Q: The target is the stress responsive A/B barrel domain from Actinomycetota, with this sequence: MIRHIVLFTWTDEATDEQKAAVAAGLAELPGLIPQIRAFTASADAGINQGNADFAVVADFDSEDDYLVYRDDPRHQAVIAERIKPILASRAAAQLRL
The starting binder, a nanobody, reads: QVQLQESGGGLVQAGDSLRLSCAASGRTFNIVIMGWFRQAPGKEREFVAGINWGGDIIHYADFVKGRFTISRDNVKNTVYLQMNSLKPEDTAVYYCAATLLYLGPGGVRAERYWGQGTQVTVSS

Folding the sequences together gives this model.
Amino acid sequence: MIRHIVLFTWTDEATDEQKAAVAAGLAELPGLIPQIRAFTASADAGINQGNADFAVVADFDSEDDYLVYRDDPRHQAVIAERIKPILASRAAAQLRL
Amino acid sequence: QVQLQESGGGLVQAGDSLRLSCAASGRTFNIVIMGWFRQAPGKEREFVAGINWGGDIIHYADFVKGRFTISRDNVKNTVYLQMNSLKPEDTAVYYCAATLLYLGPGGVRAERYWGQGTQVTVSS
């Protein structure tokens, strides 16, 4: 099993509408990509200073299923059209479980 | 919660057809995609076919090669898998799956749920 983890920090210029559009775009992916076993995409809860702004955690049965998700053109469109325009930083890891 | 009940499995000969059904009950309004997976003895469970709520987005694994067709009846909350030209290699337990989507504070969560499975056995 593969757990994909991504943390985003938004630019200071990012609007609430742009942030909502990221969440809305990501929310469509579980209904489009059957290889997604579990999926969470959410703004940071705001408990600690210095945290990232937004997190994605996505689970896949295999590395091949993760690659289908990674390379899906609808996922790539969310990245290019909604995430990249407001992105200040990104960190990612894939855990083998 | 969602409950998934498969039916239509059985023993058939190579070249025969079978139609599997999966009825969803419970929190069906949260379902965003339904589909079929299969697991042969000693092998990993593998994706077969999926269909979204609207029925306009359909996915098949490469090994299907036009032999299987997924369809949906939204009135009955049921998905079907029409399996034609069956081969001994198609012998497996077939599982219905549904992905449910939940809205949470500041985001979304989705999770896949499984049926109990139905056995398909194809003899040569």
């Amino acid at each position: 099993m593969i757990r994909h983890i991504v943390l985003f920090t938004w630019t200071d210029e990012a609007t609430d509408e742009q942030k909502a559009a990221v969440a809305a775009g990501l929310a469509e992916l579980p209904g489009l990509i059957p290889q997604i076993r579990a999926f969470t995409a959410s703004a940071d809860a705001g408990i600690n200073q210095g945290n990232a702004d937004f997190a994605v955690v996505a689970d896949f049965d295999s590395e091949d299923d993760y690659l289908v998700y990674r390379d899906d053109p609808r996922h790539q469109a969310v990245i290019a059209e909604r995430i990249k325009p407001i992105l200040a930083s990104r960190a990612a890891a894939q855990l083998r479980l | 919660q969602v409950q998934l009940q498969e039916s239509g499995g059985g023993l058939v000969q190579a070249g025969d057809s079978l139609r599997l059904s999966c009825a969803a009950s419970g929190r069906t309004f949260n379902i965003v995609i339904m589909g079929w997976f299969r697991q042969a003895p000693g092998k990993e469970r593998e994706f077969v076919a999926g269909i979204n709520w609207g029925g306009d987005i359909i996915h098949y694994a490469d090994f299907v090669k036009g032999r299987f067709t997924i369809s949906r009846d939204n009135v009955k909350n049921t998905v079907y898998l029409q399996m034609n030209s069956l081969k001994p290699e198609d012998t497996a337990v077939y599982y219905c799956a549904a992905t449910l989507l939940y809205l949470g504070p500041g985001g979304v969560r989705a999770e896949r749920y499984w049926g109990q499975g139905t056995q398909v056995t194809v003899s040569s």
Which part of the target does it cover, and with what?

A: Everything here is computed: the labels sum up how a structure prediction model sees the interface, not what a laboratory has found. Residues are numbered sequentially along each chain, not by an antibody scheme.

The modelled site has two characters. One is a nonpolar turn, target Pro30 to Pro34. Binder Val32 and Ile33 in CDR1, Ile57 and His59 in CDR2, and the framework residue Phe47 lie against it. The other is a strand, target Arg37 to Ala43, which CDR3 follows with backbone hydrogen bonds from Pro105, Gly106, Val108, Ala110 and Arg112. Val108 also rests on target Ala27 and Phe39, while Arg112 forms a salt bridge with target Asp61 and its side chain hydrogen-bonds to the backbone of target Pro34, Gln35 and Ile36.

Q: Step 1 combines p.Ile33Met in CDR1 with p.Leu103Arg in CDR3. What happens?

A: The pair outperforms the start in silico and becomes the best design so far. Ile33 touches target Gly31 and Pro34; Met33 keeps both and adds Leu32. Leu103 has no lasting contact, and Arg103 only grazes target Ala27. Nearby, binder Leu101 now reaches target Pro30. Methionine's long, nonpolar side chain probably suits this greasy turn, though the arginine's share is unresolved.

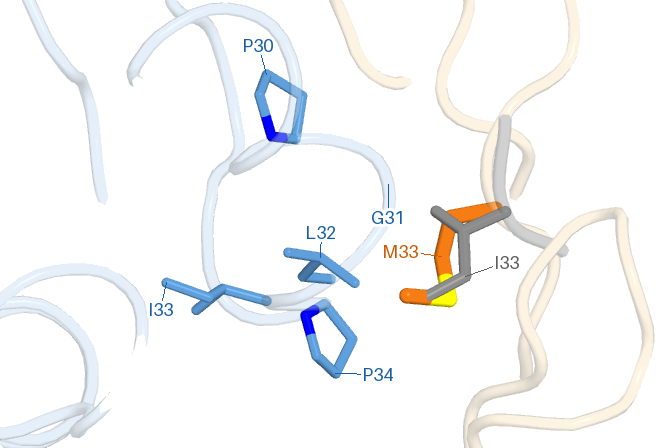
Close-up of p.Ile33Met, with the old side chain in gray, the new one in orange and target residues Pro30 to Pro34 in blue. The close-ups each come from a single predicted structure, whose polar contacts are dashed; a bond that most other predictions lack is treated as absent in the text.

Q: Step 2 puts p.Gly107Arg and p.Arg112Asn into CDR3. How does that compare?

A: It is predicted to weaken binding, so the step 1 design stays. Arg107 gains a contact with target Ser42, where Gly107 made only light touches. Asn112 keeps its backbone pairing with target Arg37 but loses the salt bridge to Asp61 and the side-chain hydrogen bonds to the backbone of Pro34 and Gln35. A likely reason is that asparagine, short and uncharged, cannot replace arginine opposite an acid. A new salt bridge from binder Arg103 to target Glu28 doesn't make up the difference.

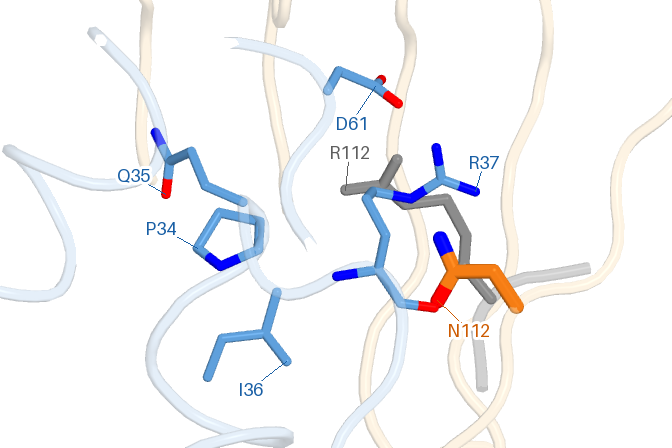
Close-up of p.Arg112Asn beside target residues Pro34, Gln35, Ile36, Arg37 and Asp61.

Q: Step 3 pairs p.Ile57Met in CDR2 with p.Val108Pro in CDR3. What is the result?

A: Predicted affinity falls sharply, and the substitutions are dropped. Ile57 had rested on target Leu32; Val108 had covered Ala27 and Phe39 and paired with the backbone of Ala41. In the variant, neither new residue can be placed reliably. Proline lacks a backbone N-H and is rigid, so it may fit poorly in a strand-like pairing, but Met57 can't be cleared of blame.

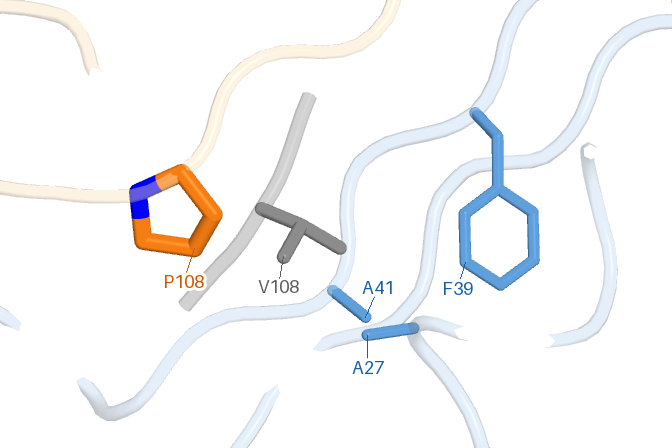
Close-up of p.Val108Pro, laid onto the earlier design's pose, with target residues Ala27, Phe39 and Ala41.

Q: Step 4 tries p.Met33Arg in CDR1 and p.Gly106Ser in CDR3. Where does it land?

A: It underperforms the best design so far by a wide margin in silico, and that design stands. Arg33 hydrogen-bonds to the backbone of target Gly31 but gives up Leu32. Ser106 keeps the backbone bonds to target Ser42 and Ala43 and adds a side-chain bond to Ser42. Elsewhere, His59 loses its bond to the backbone of Leu32, and Leu101 its contact with Pro30. A charge set against a nonpolar turn is the likelier problem, though the two substitutions were not separated.

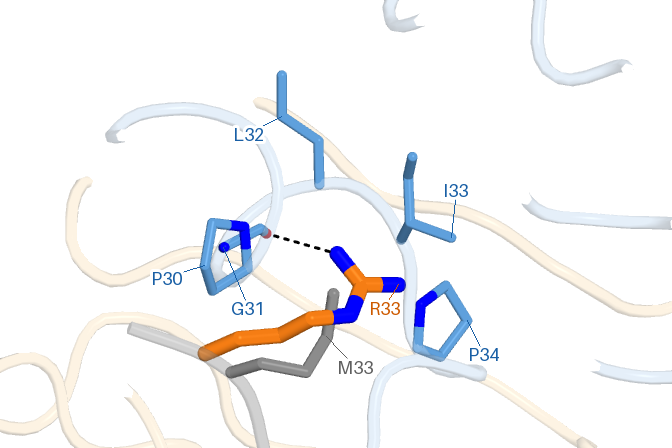
Close-up of p.Met33Arg against target residues Pro30, Gly31, Leu32, Ile33 and Pro34.

Q: Step 5 changes CDR3 twice, with p.Leu101Pro and p.Arg109Asn. How does it fare?

A: Binding is predicted to diminish greatly, so neither is kept. Leu101 had lain against target Pro30, and Pro101 makes no stable contact. Position 109 brushes target Phe39 and Thr40 with either residue. The lost nonpolar contact may contribute, yet it looks small beside the size of the drop.

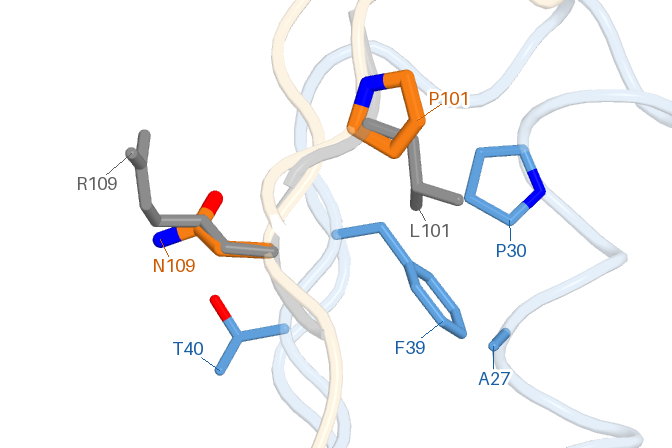
Close-up of p.Leu101Pro and p.Arg109Asn near target residues Ala27, Pro30, Phe39 and Thr40.

Q: Step 6 introduces p.Thr99Ser and p.Val108Trp, both in CDR3. What do the predictions say?

A: They put it far below the best design so far, which is retained. Trp108 still pairs with the backbone of target Ala41 and touches Ala27, but it trades Phe39 for Ala23. Ser99 grazes only Pro30, where Thr99 also brushed Ile36, and Leu101 loses Pro30. Tryptophan may simply be too large for the space valine fills.

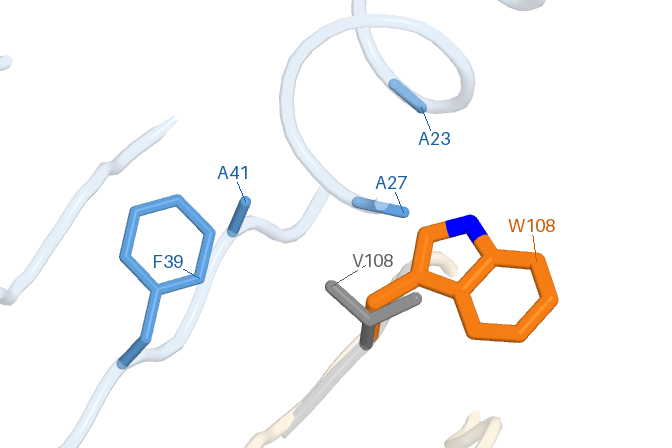
Close-up of p.Val108Trp with target residues Ala23, Ala27, Phe39 and Ala41.

Q: Step 7 brings p.Met33Arg back, now with p.Arg112Tyr. Does it compete?

A: No, predicted affinity falls a long way and the pair is set aside. Met33 had covered target Gly31, Leu32 and Pro34, and Arg112 had held Asp61, Arg37 and the backbone of Pro34 and Gln35. Neither replacement has a dependable position in the model. Together they put a charge at the nonpolar turn and remove one opposite Asp61, a plausible double mismatch.

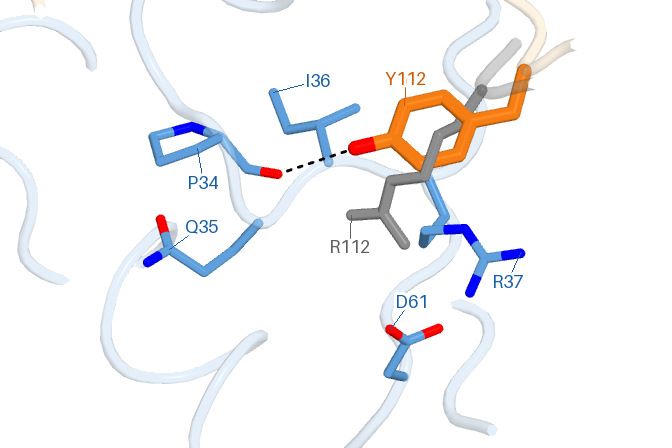
Close-up of p.Arg112Tyr beside target residues Pro34, Gln35, Ile36, Arg37 and Asp61.

Q: Step 8 repeats p.Leu101Pro, this time with p.Val108Thr. What follows?

A: The variant is predicted to bind much more weakly, and the best design so far is unchanged. Thr108 keeps every listed contact of Val108: target Ala27, Phe39 and the backbone of Ala41. Pro101 again loses Pro30, while Arg103 gains a salt bridge with target Glu28. Suspicion leans toward Pro101, present in both failing pairs, but threonine's polarity could also cost something.

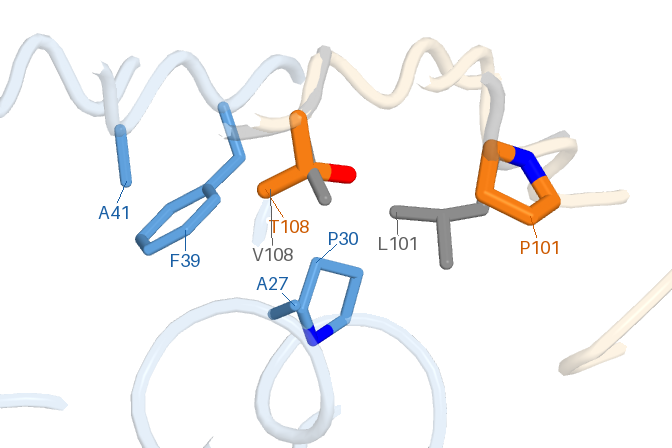
Close-up of p.Leu101Pro and p.Val108Thr near target residues Ala27, Pro30, Phe39 and Ala41.

Q: Step 9 alters two CDR3 neighbours, p.Ala110Val and p.Glu111Thr. What is the outcome?

A: A large loss in silico, so both revert. Ala110 had touched target Pro30 and paired with the backbone of Phe39; Glu111 had lightly met Arg37 and Ala38. The model places neither new residue with confidence. One possible factor is that threonine removes a negative charge close to target Arg37.

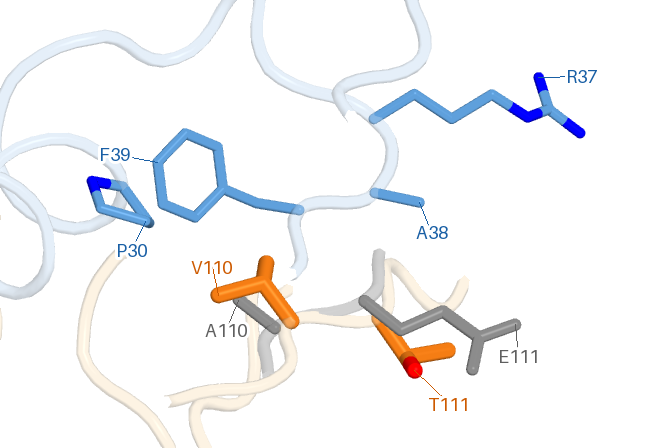
Close-up of p.Ala110Val and p.Glu111Thr with target residues Pro30, Arg37, Ala38 and Phe39.

Q: Step 10 makes two small side chains polar: p.Val32Thr in CDR1 and p.Ala110Ser in CDR3. How does it rank?

A: Below the best design so far, plainly but not drastically, so it is not adopted. Thr32 stays on target Gly31 but loses Pro30. Ser110 holds both of alanine's contacts, Pro30 and the backbone of Phe39. Arg112 also loses its bond to the backbone of Gln35. Added polarity against a nonpolar surface is a reasonable explanation.

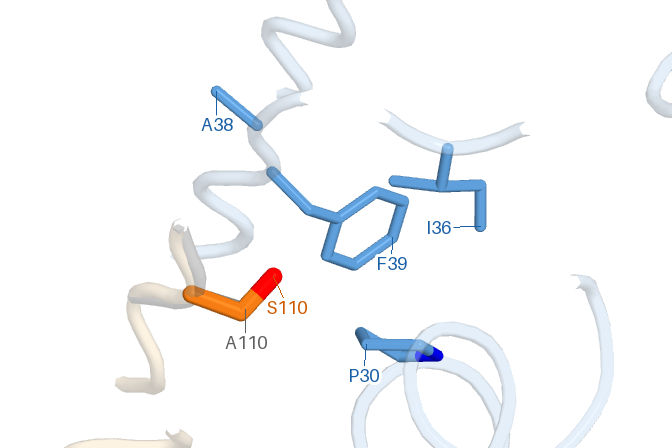
Close-up of p.Ala110Ser beside target residues Pro30, Ile36, Ala38 and Phe39.

Q: Step 11 joins p.His59Tyr in CDR2 to p.Val108Ala in CDR3. Better or worse?

A: Neither: predicted affinity is essentially level, and the best design so far remains in place. Tyr59 keeps histidine's bond to the backbone of target Leu32 and its contact with Pro34, then adds Leu32 and a hydrogen bond to Arg74. Ala108 keeps Ala27 and the Ala41 pairing but loses Phe39, and Leu101 loses Pro30. The larger aromatic's gains may offset the smaller alanine's losses.

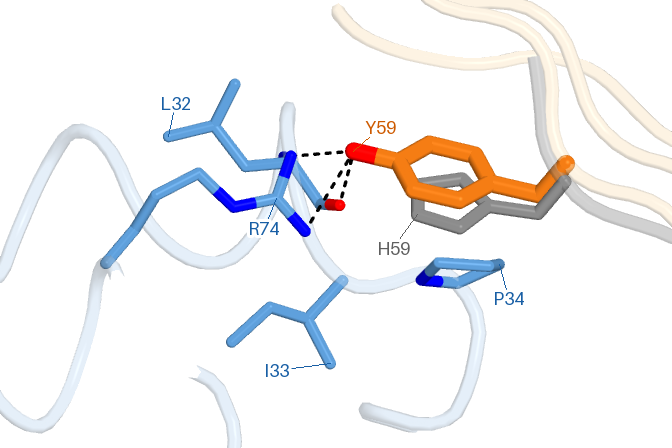
Close-up of p.His59Tyr with target residues Leu32, Ile33, Pro34 and Arg74.

Q: Step 12 uses p.Val32Asp in CDR1 and p.Asn52Ile in CDR2. What changes?

A: Binding is predicted to weaken severely, and the design reverts. Val32 had rested on target Pro30 and Gly31, while Asn52 only skimmed Gly31. Neither replacement settles into a trustworthy position. Aspartate's charge is a poor match for that nonpolar patch, which may account for much of the fall.

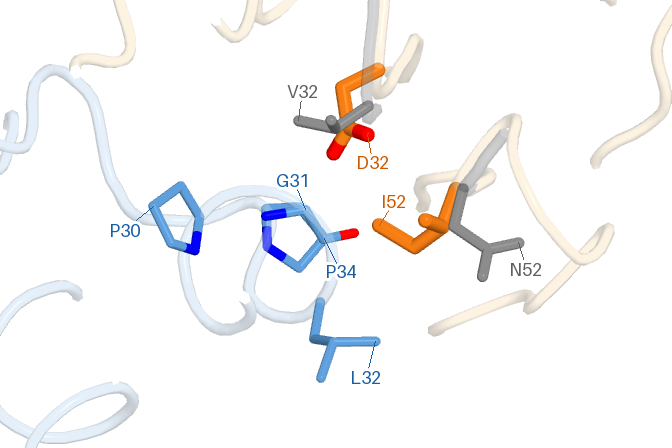
Close-up of p.Val32Asp and p.Asn52Ile near target residues Pro30, Gly31, Leu32 and Pro34.

Q: Step 13 sets p.Gly107Ala and p.Glu111Ile in CDR3. Does the interface tolerate them?

A: Not according to the model, which ranks the pair far lower; neither is carried forward. Both original residues touch the target only lightly, Gly107 at Ala41 and Ser42, Glu111 at Arg37 and Ala38. The new ones have no reliable placement. Loss of the acid near Arg37 is again a candidate, but such slight contacts don't fully explain so large a drop.

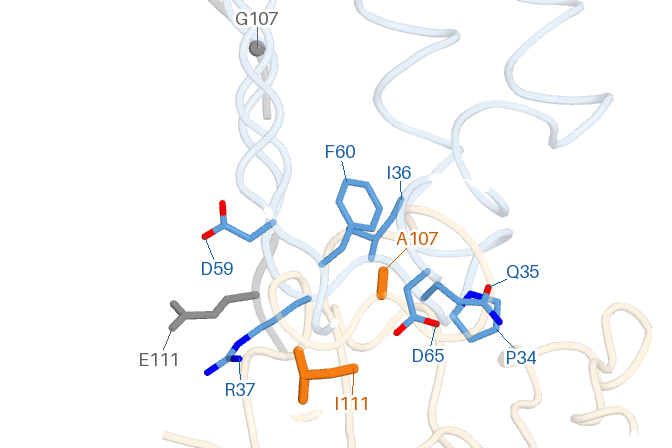
Close-up of p.Gly107Ala and p.Glu111Ile, laid onto the earlier design's pose, with target residues Pro34 to Arg37, Asp59, Phe60 and Asp65.

Q: Step 14 contains p.Thr99Ser and p.Arg112Lys, which keeps the positive charge. Is that enough?

A: Apparently not: the variant underperforms heavily in silico and is discarded. Thr99 had brushed target Pro30 and Ile36, and Arg112 had its full set of bonds around Asp61. Neither Ser99 nor Lys112 is confidently positioned. Lysine has fewer hydrogen-bonding groups than arginine, so charge alone may not suffice.

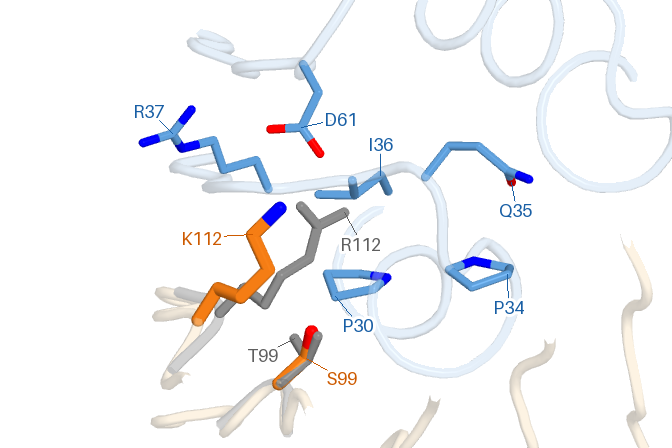
Close-up of p.Thr99Ser and p.Arg112Lys, laid onto the earlier design's pose, with target residues Pro30, Pro34 to Arg37 and Asp61.

Q: Step 15 places two tryptophans side by side, p.Glu111Trp and p.Arg112Trp. What then?

A: Predicted affinity drops steeply, leaving the best design so far as it was. Glu111's light contacts with target Arg37 and Ala38, and Arg112's salt bridge and hydrogen bonds, give way to residues the model cannot place firmly. Two bulky aromatics replace two charges that faced oppositely charged target residues, a likely mismatch.

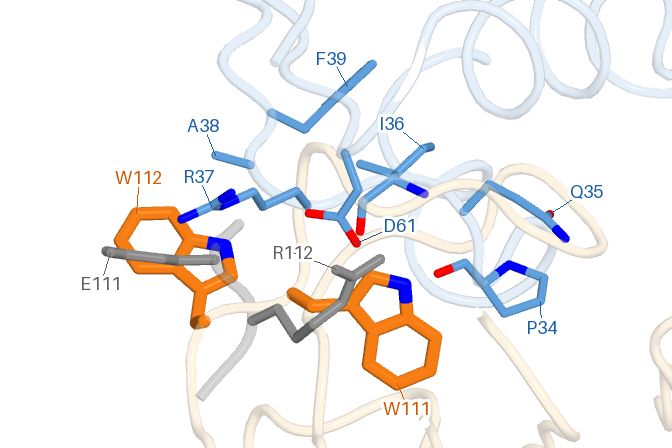
Close-up of p.Glu111Trp and p.Arg112Trp, laid onto the earlier design's pose, with target residues Pro34 to Phe39 and Asp61.

Q: Step 16 combines p.Met33Leu in CDR1 with p.Ile58Thr in CDR2. What is the verdict?

A: This pair is predicted to strengthen binding, and it becomes the best design so far. Leu33 keeps methionine's contacts with target Gly31, Leu32 and Pro34. Position 58 has no lasting contact before or after. Thr99 now rests on target Pro30. Leucine stays nonpolar but is less flexible, which may help; the contacts alone explain little of the gain.

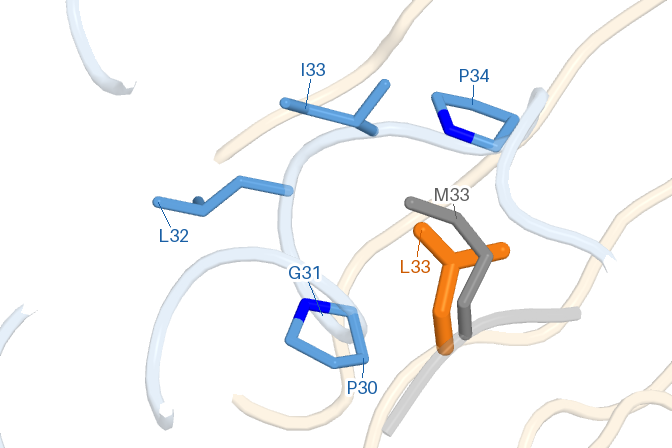
Close-up of p.Met33Leu against target residues Pro30, Gly31, Leu32, Ile33 and Pro34.

Q: Which design finishes on top, and how does it differ from the start?

A: The step 16 design does. It carries p.Ile33Leu, p.Ile58Thr and p.Leu103Arg, and outperforms the start in silico, with moderate confidence in its modelled interface. Its sequence is: QVQLQESGGGLVQAGDSLRLSCAASGRTFNIVLMGWFRQAPGKEREFVAGINWGGDITHYADFVKGRFTISRDNVKNTVYLQMNSLKPEDTAVYYCAATLLYRGPGGVRAERYWGQGTQVTVSS

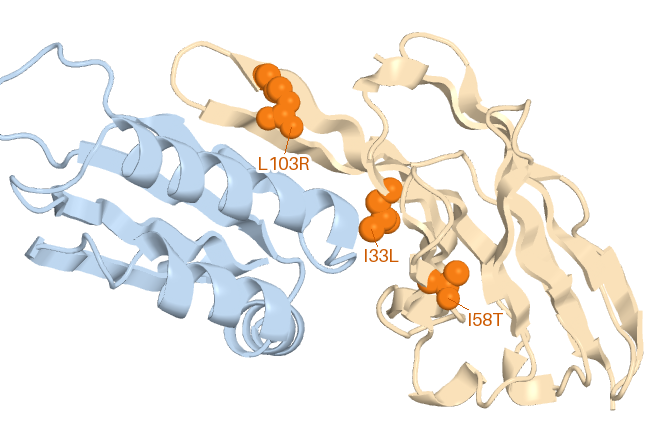
The whole final complex, with the target in pale blue, the binder in pale orange and the side chains that differ from the start as orange spheres.

Q: What, then, does this target want from a binder?

A: At the turn from Pro30 to Pro34, the predictions favor nonpolar side chains: leucine or methionine at binder position 33, valine at 32 and leucine at 101. Arginine at 33, aspartate at 32 and proline at 101 appear only in pairs that fall far. Position 59 seems to accept histidine or tyrosine, each bonding to the backbone of Leu32.

Along the strand, they favor a CDR3 that keeps its backbone pairing, with a modest nonpolar residue at 108 and a small one at 110. Valine is the safest choice at 108; alanine came out level alongside Tyr59, while proline, tryptophan and threonine all sat in much weaker pairs.

At the strand's end, arginine at 112 is the clearest preference, facing Asp61. Asparagine, tyrosine, lysine and tryptophan all accompany losses. Glutamate at 111, near target Arg37, also looks worth keeping.

What to avoid is charge on the nonpolar turn, bulk or proline at 108, and loss of the charges at 111 and 112. Since every step changed two residues, these are leanings rather than isolated effects.